# A minibinder against the helix and strand surface of TRAP

The starting design was a 94-residue minibinder that laid its β-sheet across the helices and an exposed strand of the bacterial signal transduction protein TRAP. All structures described here were predicted, and every outcome was computed from them rather than measured.

Target sequence: MSLTVNLYYTGKNGSAKRFIEAMINEGIVARIKAQPGNLKYDYFLSYEDPETVLLIDSWINQEALDKHHASDMMKEIAALRDKYDLHMKMERYKEDNGSHNDDHFLRK

Starting binder sequence: MKRTRTIYRNGHEAEVEFDEDDEPLTVRFRGFAVYAFKLPGPNGKPIFSVELFPIDDRFAVFYQPKIKVPTEDVDKVAEVILDAVDEAVEEAER

A model of the two together, with the target as the first chain:
């Protein structure tokens, strides 16, 4: 069963955006997207709170996510979060197979 | 090289694993997978940055505590981790 974790990073003085830039410029995002079982790894900026960014982080199962968390690149990520003094809130979601009831709201 | 210990605390089992080459201390305890990453600290001394990851549906919303342990003693880091998880579980059960 796939799962999605929404990660809200809150910083100060634009530090959350600089963290995203570092994650991209150091090739970490590309490496995560290439890991087996990654389904999504997308950053978004909060319109109403410029100090908060959202990561939507989806994996095919808990085992794939656990392997990501144990990987060598997590040390790099932890160091970047410490450098930019970010606070993190996690929201954990599982796949909902009821999406067929909502199909009439989808547009391409 | 991996070294593994089992610790029993308050009727619950914790599995503690350390890989000297990769240096993360890994703990699975009470619905969390916890990783402690060894980072450079002040004066060239190490500091461990602790990351708690819920793996249990009880923790659908979780605020990551900021935990840094300035030590070279991985047993001390494991104790801090177990305390942090117990506190997180207690808060969720209130």
């Amino acid at each position: 069963m796939s799962l999605t974790v929404n990660l809200y990073y809150t910083g100060k003085n634009g530090s959350a955006k600089r963290f995203i830039e570092a994650m991209i410029n150091e090739g970490i995002v590309a490496r995560i997207k290439a890991q087996p079982g990654n389904l999504k790894y997308d950053y978004f900026l909060s319109y109403e709170d410029p100090e908060t960014v959202l990561l939507i982080d989806s994996w095919i199962n808990q085992e794939a996510l656990d392997k990501h968390h144990a990987s060598d690149m997590m040390k790099e990520i932890a160091a970047l979060r410490d450098k930019y003094d970010l606070h993190m809130k996690m929201e954990r979601y599982k796949e909902d197979n009821g999406s067929h009831n909502d199909d009439h709201f989808l547009r391409k | 090289m991996k070294r593994t210990r089992t610790i029993y605390r308050n009727g619950h089992e914790a599995e503690v694993e350390f890989d000297e080459d990769d240096e993360p201390l890994t703990v699975r305890f009470r619905g969390f997978a916890v990783y402690a990453f060894k980072l450079p600290g002040p004066n060239g001394k190490p500091i461990f940055s602790v990351e708690l990851f819920p793996i249990d549906d009880r923790f659908a919303v979780f605020y990551q505590p900021k935990i840094k342990v300035p030590t070279e003693d991985v047993d001390k880091v494991a104790e801090v981790i177990l305390d942090a998880v117990d506190e997180a579980v207690e808060e969720a059960e209130r």

Binder residues Ala60, Phe62 and Gln64 paired backbone to backbone with the target strand at Arg92, Met90 and Met88, while the binder's Phe53, Pro54 and Phe62 gathered around the Met90 side chain. Alongside, binder Tyr35, Phe37 and Leu39 rested against the mostly helical target segment from His69 to Ala79. Salt bridges joined binder Glu23, Arg28, Glu51, Asp57, Lys66 and Lys68 to target Lys75, Asp66, Arg81, Lys94, Asp85 and Asp82, respectively.

Each candidate was made from the running best, initially this design, and compared with it.

## 1. K38W and L39W

The first candidate combined K38W with L39W, and the modelled interface deteriorated sharply. Binder Lys38 had made a backbone hydrogen bond to target Lys75, and neighbouring Leu39 had fitted against target Lys75 and Ala79. With both tryptophans present, the binder could not be placed reliably. The large rings may have been too bulky for a strand so close to the helix, though neither was tested alone. Both were dropped.

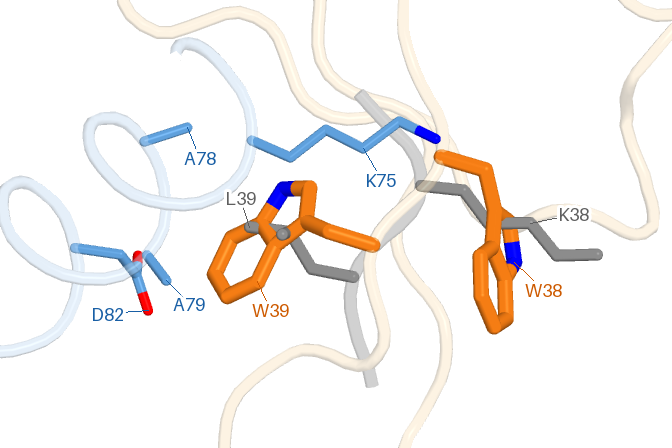
K38W and L39W beside target Lys75, Ala78, Ala79 and Asp82, with old side chains in gray, new ones in orange and target residues in blue. Here and below, any dashes link polar atoms that lie close in one sampled model; only those that persist from model to model count as bonds in the text.

## 2. A60M

The replacement A60M left the modelled interface essentially unchanged. This binder loop residue held target Arg92 through a hydrogen bond between backbones, which methionine made just as alanine had. The longer side chain found no additional partner, and alanine stayed.

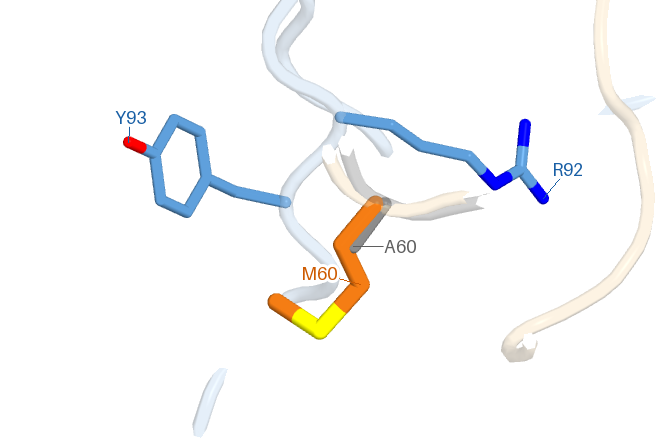
A60M with target Arg92 and Tyr93.

## 3. P54K

With P54K, the modelled interface deteriorated greatly. Pro54, in the binder's fifth strand, had lain against target Met90 and made a backbone hydrogen bond to target Arg92; the lysine variant had no dependable bound arrangement. Proline offers a compact nonpolar ring and restrains the backbone, and a flexible, charged lysine probably served neither role. The running best was unaltered.

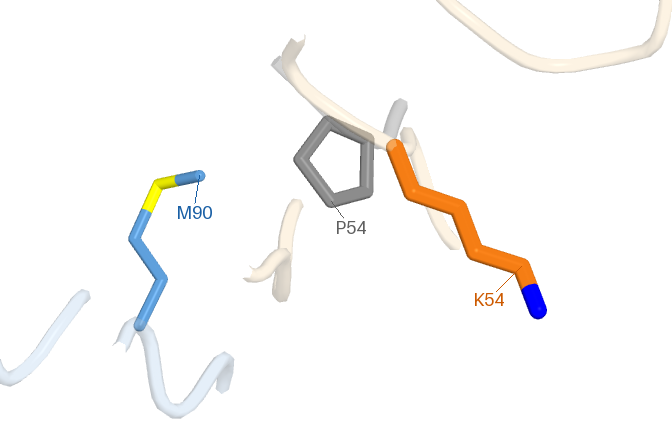
P54K near target Met90, with the variant superimposed on the earlier design's pose.

## 4. V61I

V61I made no appreciable difference to the modelled interface. Valine, in the binder's sixth strand, only grazed target Lys89, Met90 and Glu91, and isoleucine did the same. Both are β-branched residues suited to strands, and the extra carbon apparently had little to cover. The replacement was not kept.

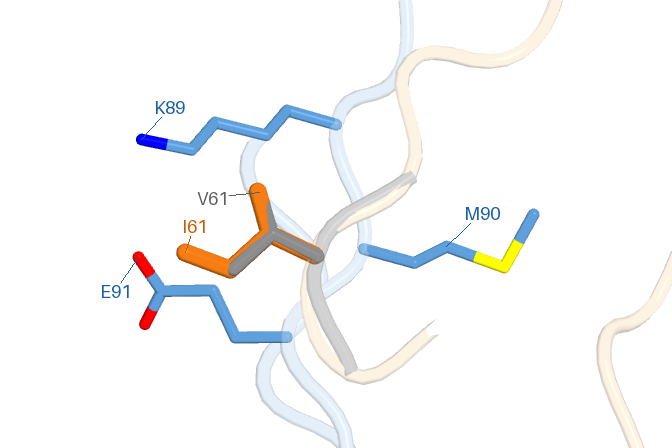
V61I alongside target Lys89, Met90 and Glu91.

## 5. A60E

The modelled interface held level under A60E. The backbone bond to target Arg92 persisted, and binder Val61 settled against target Lys89, but the glutamate formed no salt bridge with the arginine. Together with A60M, this suggested that position 60 contributed mainly through its backbone. Alanine was again retained.

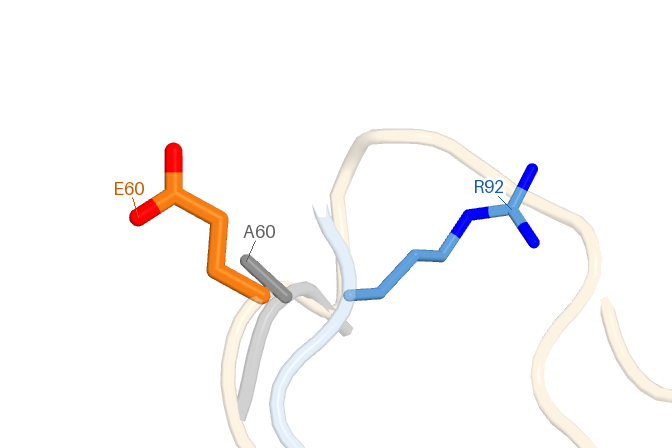
A60E next to target Arg92.

## 6. L52R

L52R brought a large deterioration in the modelled interface and was discarded. Leu52, in the binder's fifth strand, had only brushed target Met90, yet the arginine variant could not be positioned with confidence. So light a contact did not explain the result. One possibility is that leucine supported the binder's own fold, where a charge would be hard to accommodate.

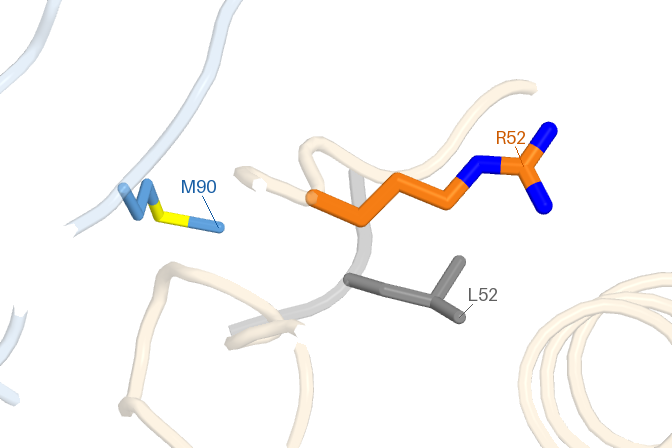
L52R near target Met90, with the variant overlaid on the earlier design's pose.

## 7. K66R

After K66R, the modelled interface was about as good as before. The lysine, in a binder loop, had formed a salt bridge with target Asp85 and leaned against target His87. Arginine preserved both interactions and added a hydrogen bond to the histidine. That bond brought no evident benefit, perhaps because water competes well for polar groups at an interface's edge. Lysine remained.

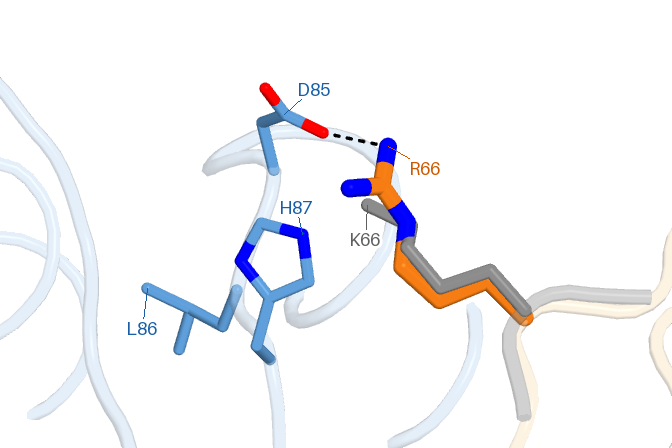
K66R with target Asp85, Leu86 and His87.

## 8. P54A and K68G

When P54A and K68G were made together, the modelled interface deteriorated severely. The pair removed the proline ring beside target Met90 and the binder lysine that had both touched target Asp82 and paired with its charge. No trustworthy placement emerged, and both replacements were abandoned. Glycine may also have loosened the binder's seventh strand. The result agreed with a need for Pro54, but could not separate the two effects.

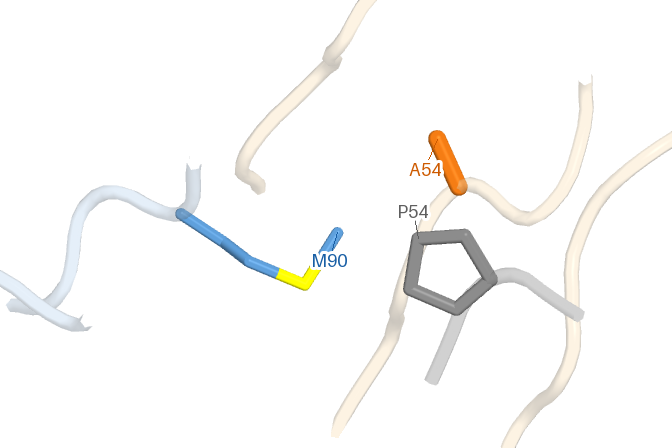
P54A beside target Met90.

## 9. F62I and Y63L

This candidate carried F62I and Y63L, and its modelled interface deteriorated. In the binder's sixth strand, Ile62 kept the backbone bond to target Met90 but lost the side-chain contact that phenylalanine had made. Binder Leu63 still met target Lys89, as tyrosine had, and binder Asp57 gained contact with target Lys94. Reduced cover of the methionine was a plausible cause, although the paired change left this unproven. Neither replacement went forward.

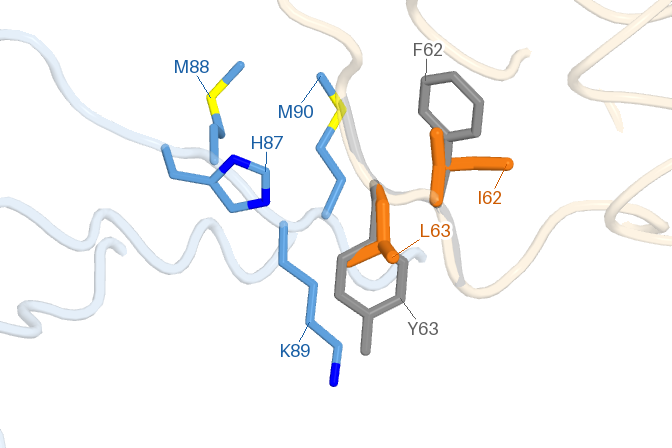
F62I and Y63L opposite target His87, Met88, Lys89 and Met90.

## 10. Y63R

Y63R produced no real change in the modelled interface. Arginine lay along target Lys89 much as tyrosine had, while bringing two positive charges close together. Any repulsion seemed to be small or offset by the retained contact. The starting design remained the running best.

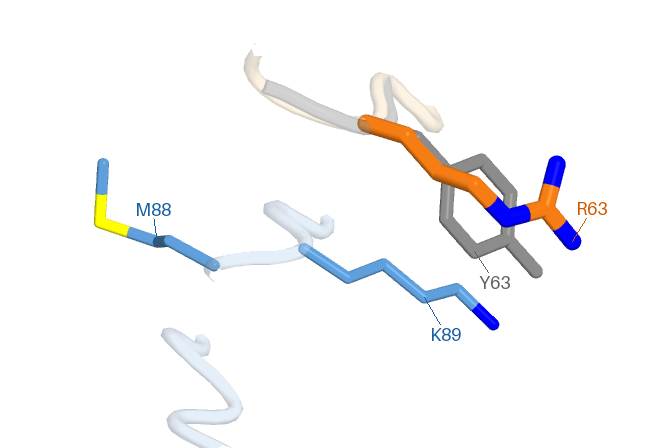
Y63R with target Met88 and Lys89.

## 11. F37Y

With F37Y, the modelled interface improved greatly. Phe37, in the binder's fourth strand, had nestled among target Met74, Lys75 and Ala78. Tyrosine kept those contacts and added a hydrogen bond to the backbone of target His69. Elsewhere, binder Pro24 came against target Ala70, and binder Lys38 lost its backbone bond to target Lys75.

The added hydroxyl probably accounted for the gain: a ring already fitted to the site could present it to a backbone partner without giving up nonpolar contact. This candidate became the running best.

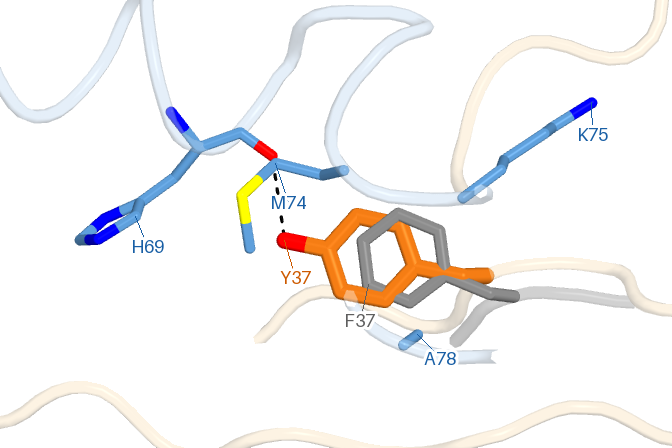
F37Y among target His69, Met74, Lys75 and Ala78.

## 12. D22Y and F53S

Adding D22Y and F53S left the modelled interface roughly where it was. In the running best, binder loop residue Asp22 formed a salt bridge with target Lys75, whereas tyrosine found no lasting partner. Binder Phe53 had contacted target His69 and Met90, whereas serine only skimmed the histidine. The contacts did not explain why these losses were tolerated. Neither replacement was adopted.

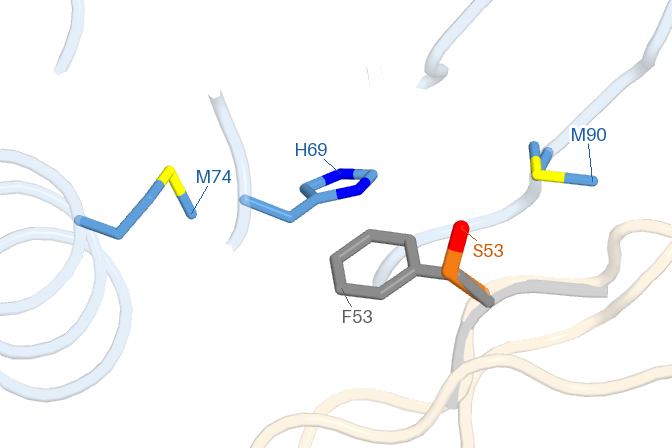
F53S with target His69, Met74 and Met90.

## 13. I47F

The modelled interface neither improved nor deteriorated appreciably with I47F. Isoleucine, in the binder's fifth strand, had no consistent contact with the target, and phenylalanine reached only the fringe of target Asp82, an unpromising partner for a nonpolar ring. Binder Lys66 also lost a hydrogen bond that it made to the backbone of target Leu86 in the running best. Isoleucine stayed.

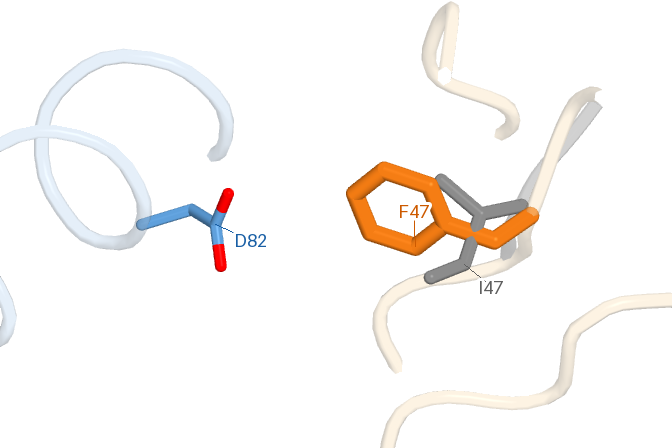
I47F near target Asp82.

## 14. K66I

K66I had little effect on the modelled interface. Isoleucine maintained contact with target His87 but gave up the lysine's salt bridge to target Asp85 and its hydrogen bond to the backbone of target Leu86. Since neither adding polar bonds with arginine nor removing them here mattered much, they appeared to contribute little at this loop position. The replacement was set aside.

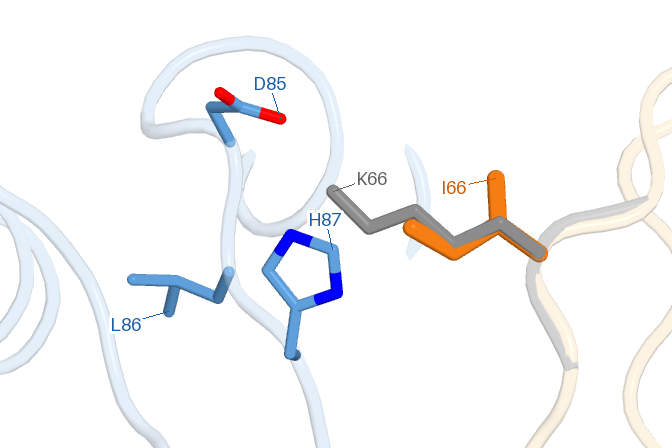
K66I beside target Asp85, Leu86 and His87.

## 15. Y35R and I55A

Pairing Y35R with I55A made the modelled interface deteriorate steeply. Binder Tyr35 had covered target His69 and Ala70. Arginine still touched the alanine and bonded to the histidine's backbone, but no longer lay against that residue. In a binder loop, shortening Ile55 to alanine removed its contact with target Gln62. Binder Pro24 also left target Ala70, while binder Lys38 regained its backbone bond to target Lys75.

The new hydrogen bonds apparently could not make up for the loss of closely fitted surface, though either replacement might have dominated. Both were rejected.

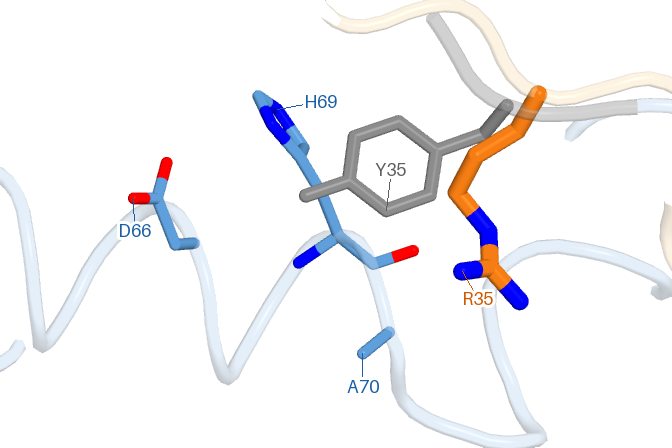
Y35R with target Asp66, His69 and Ala70.

## 16. P24I

P24I improved the modelled interface. Proline, in the binder's third strand, had rested against target Ala70, while isoleucine made only glancing contacts with target Ala70, Ser71, Asp72 and Lys75. Binder Tyr37 also lost its contact with target Ala78. These changes offered no clear explanation, although isoleucine generally suits a β-strand better than proline does. The replacement joined F37Y in the running best.

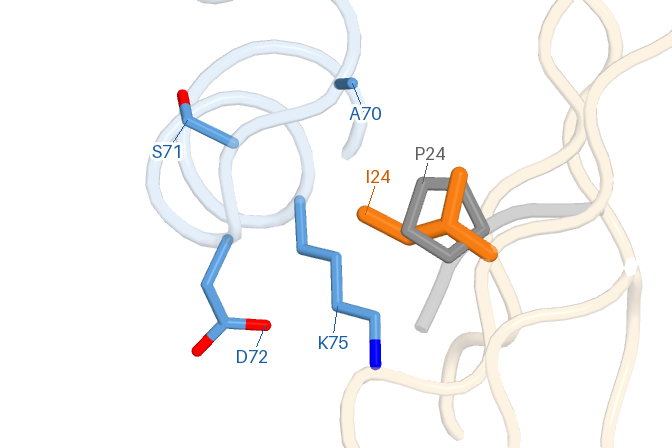
P24I facing target Ala70, Ser71, Asp72 and Lys75.

## 17. D22T and Y63E

With D22T and Y63E together, the modelled interface improved. Binder Asp22 had been sitting near the like charge of target Asp72. Neutral threonine made contact with that aspartate and kept the backbone hydrogen bond to target Lys75. Binder Glu63 touched target His87 as well as Lys89, without forming a salt bridge. Elsewhere, binder Ile24 settled against target Ala70 and binder Tyr37 recovered target Ala78, while binder Lys66 parted from target His87.

Relief of repulsion at position 22 and broader contact at position 63 were both plausible contributors, and neither was isolated. Both replacements entered the running best.

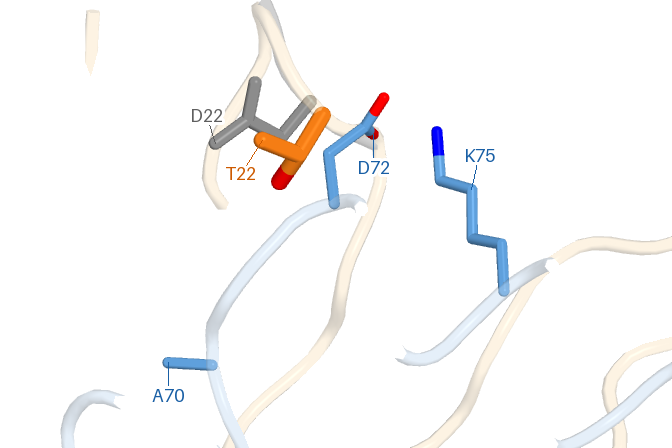
D22T with target Ala70, Asp72 and Lys75.

## 18. L39F and F53L

The combination of L39F and F53L caused the modelled interface to deteriorate. Binder Leu39 had fitted against target Lys75, Ala78 and Ala79, whereas phenylalanine met Ala79 and Asp82, farther along the helix. Binder Leu53 preserved the contacts with target His69 and Met90. Because position 53 had also tolerated serine in another pairing, a poorer fit at position 39 seemed the likelier cause, though it was not tested alone. Neither replacement was kept.

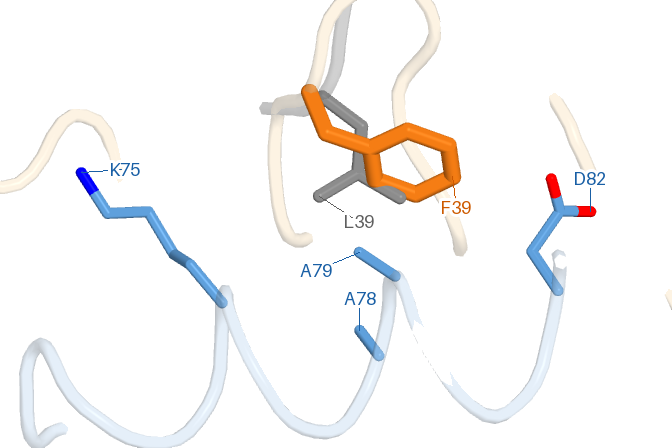
L39F against target Lys75, Ala78, Ala79 and Asp82.

## The resulting design and the target's preferences

Candidate 17 was the best overall, carrying D22T, P24I, F37Y and Y63E. Its modelled interface was greatly improved over that of the starting design and was predicted with confidence.

Final binder sequence: MKRTRTIYRNGHEAEVEFDEDTEILTVRFRGFAVYAYKLPGPNGKPIFSVELFPIDDRFAVFEQPKIKVPTEDVDKVAEVILDAVDEAVEEAER

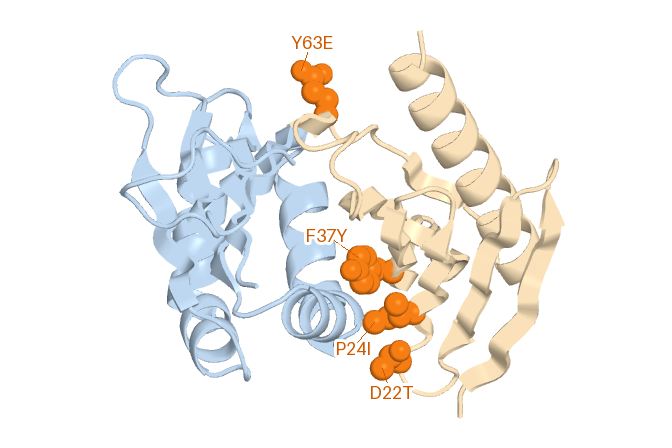
The whole final complex, with the target in pale blue, the binder in pale orange and the side chains that differ from the start as orange spheres.

The predictions favored a binder that engaged both the target's helices and its exposed strand. On the helical side, the clearest preference was for tyrosine at binder position 37, with its ring against target Met74, Lys75 and Ala78 and a hydrogen bond to the backbone of target His69. Isoleucine was preferred to proline at binder position 24. Paired replacements gave more tentative support to an aromatic ring at 35, leucine at 39, a small neutral residue at 22 and a substantial nonpolar side chain at 55.

Along the target strand, the favored design paired through the backbones of binder positions 60, 62 and 64, held Pro54 against target Met90, and placed Glu63 by target His87 and Lys89. It also retained Phe62, although that ring's contact with the methionine was absent from the final model. Binder Arg28, Glu51, Asp57, Lys66 and Lys68 supplied complementary charges, but the salt bridge from 66 appeared dispensable, and the replacements tried at 47, 60 and 61 made little difference.

The predictions weighed most clearly against positively charged replacements for binder Leu52 or Pro54. On the evidence of paired changes, they also disfavored large aromatic residues at 38 and 39, trimming Pro54 and Lys68 together, exchanging both rings at 62 and 63 for aliphatic side chains, and giving up the fitted surfaces of Tyr35 and Ile55.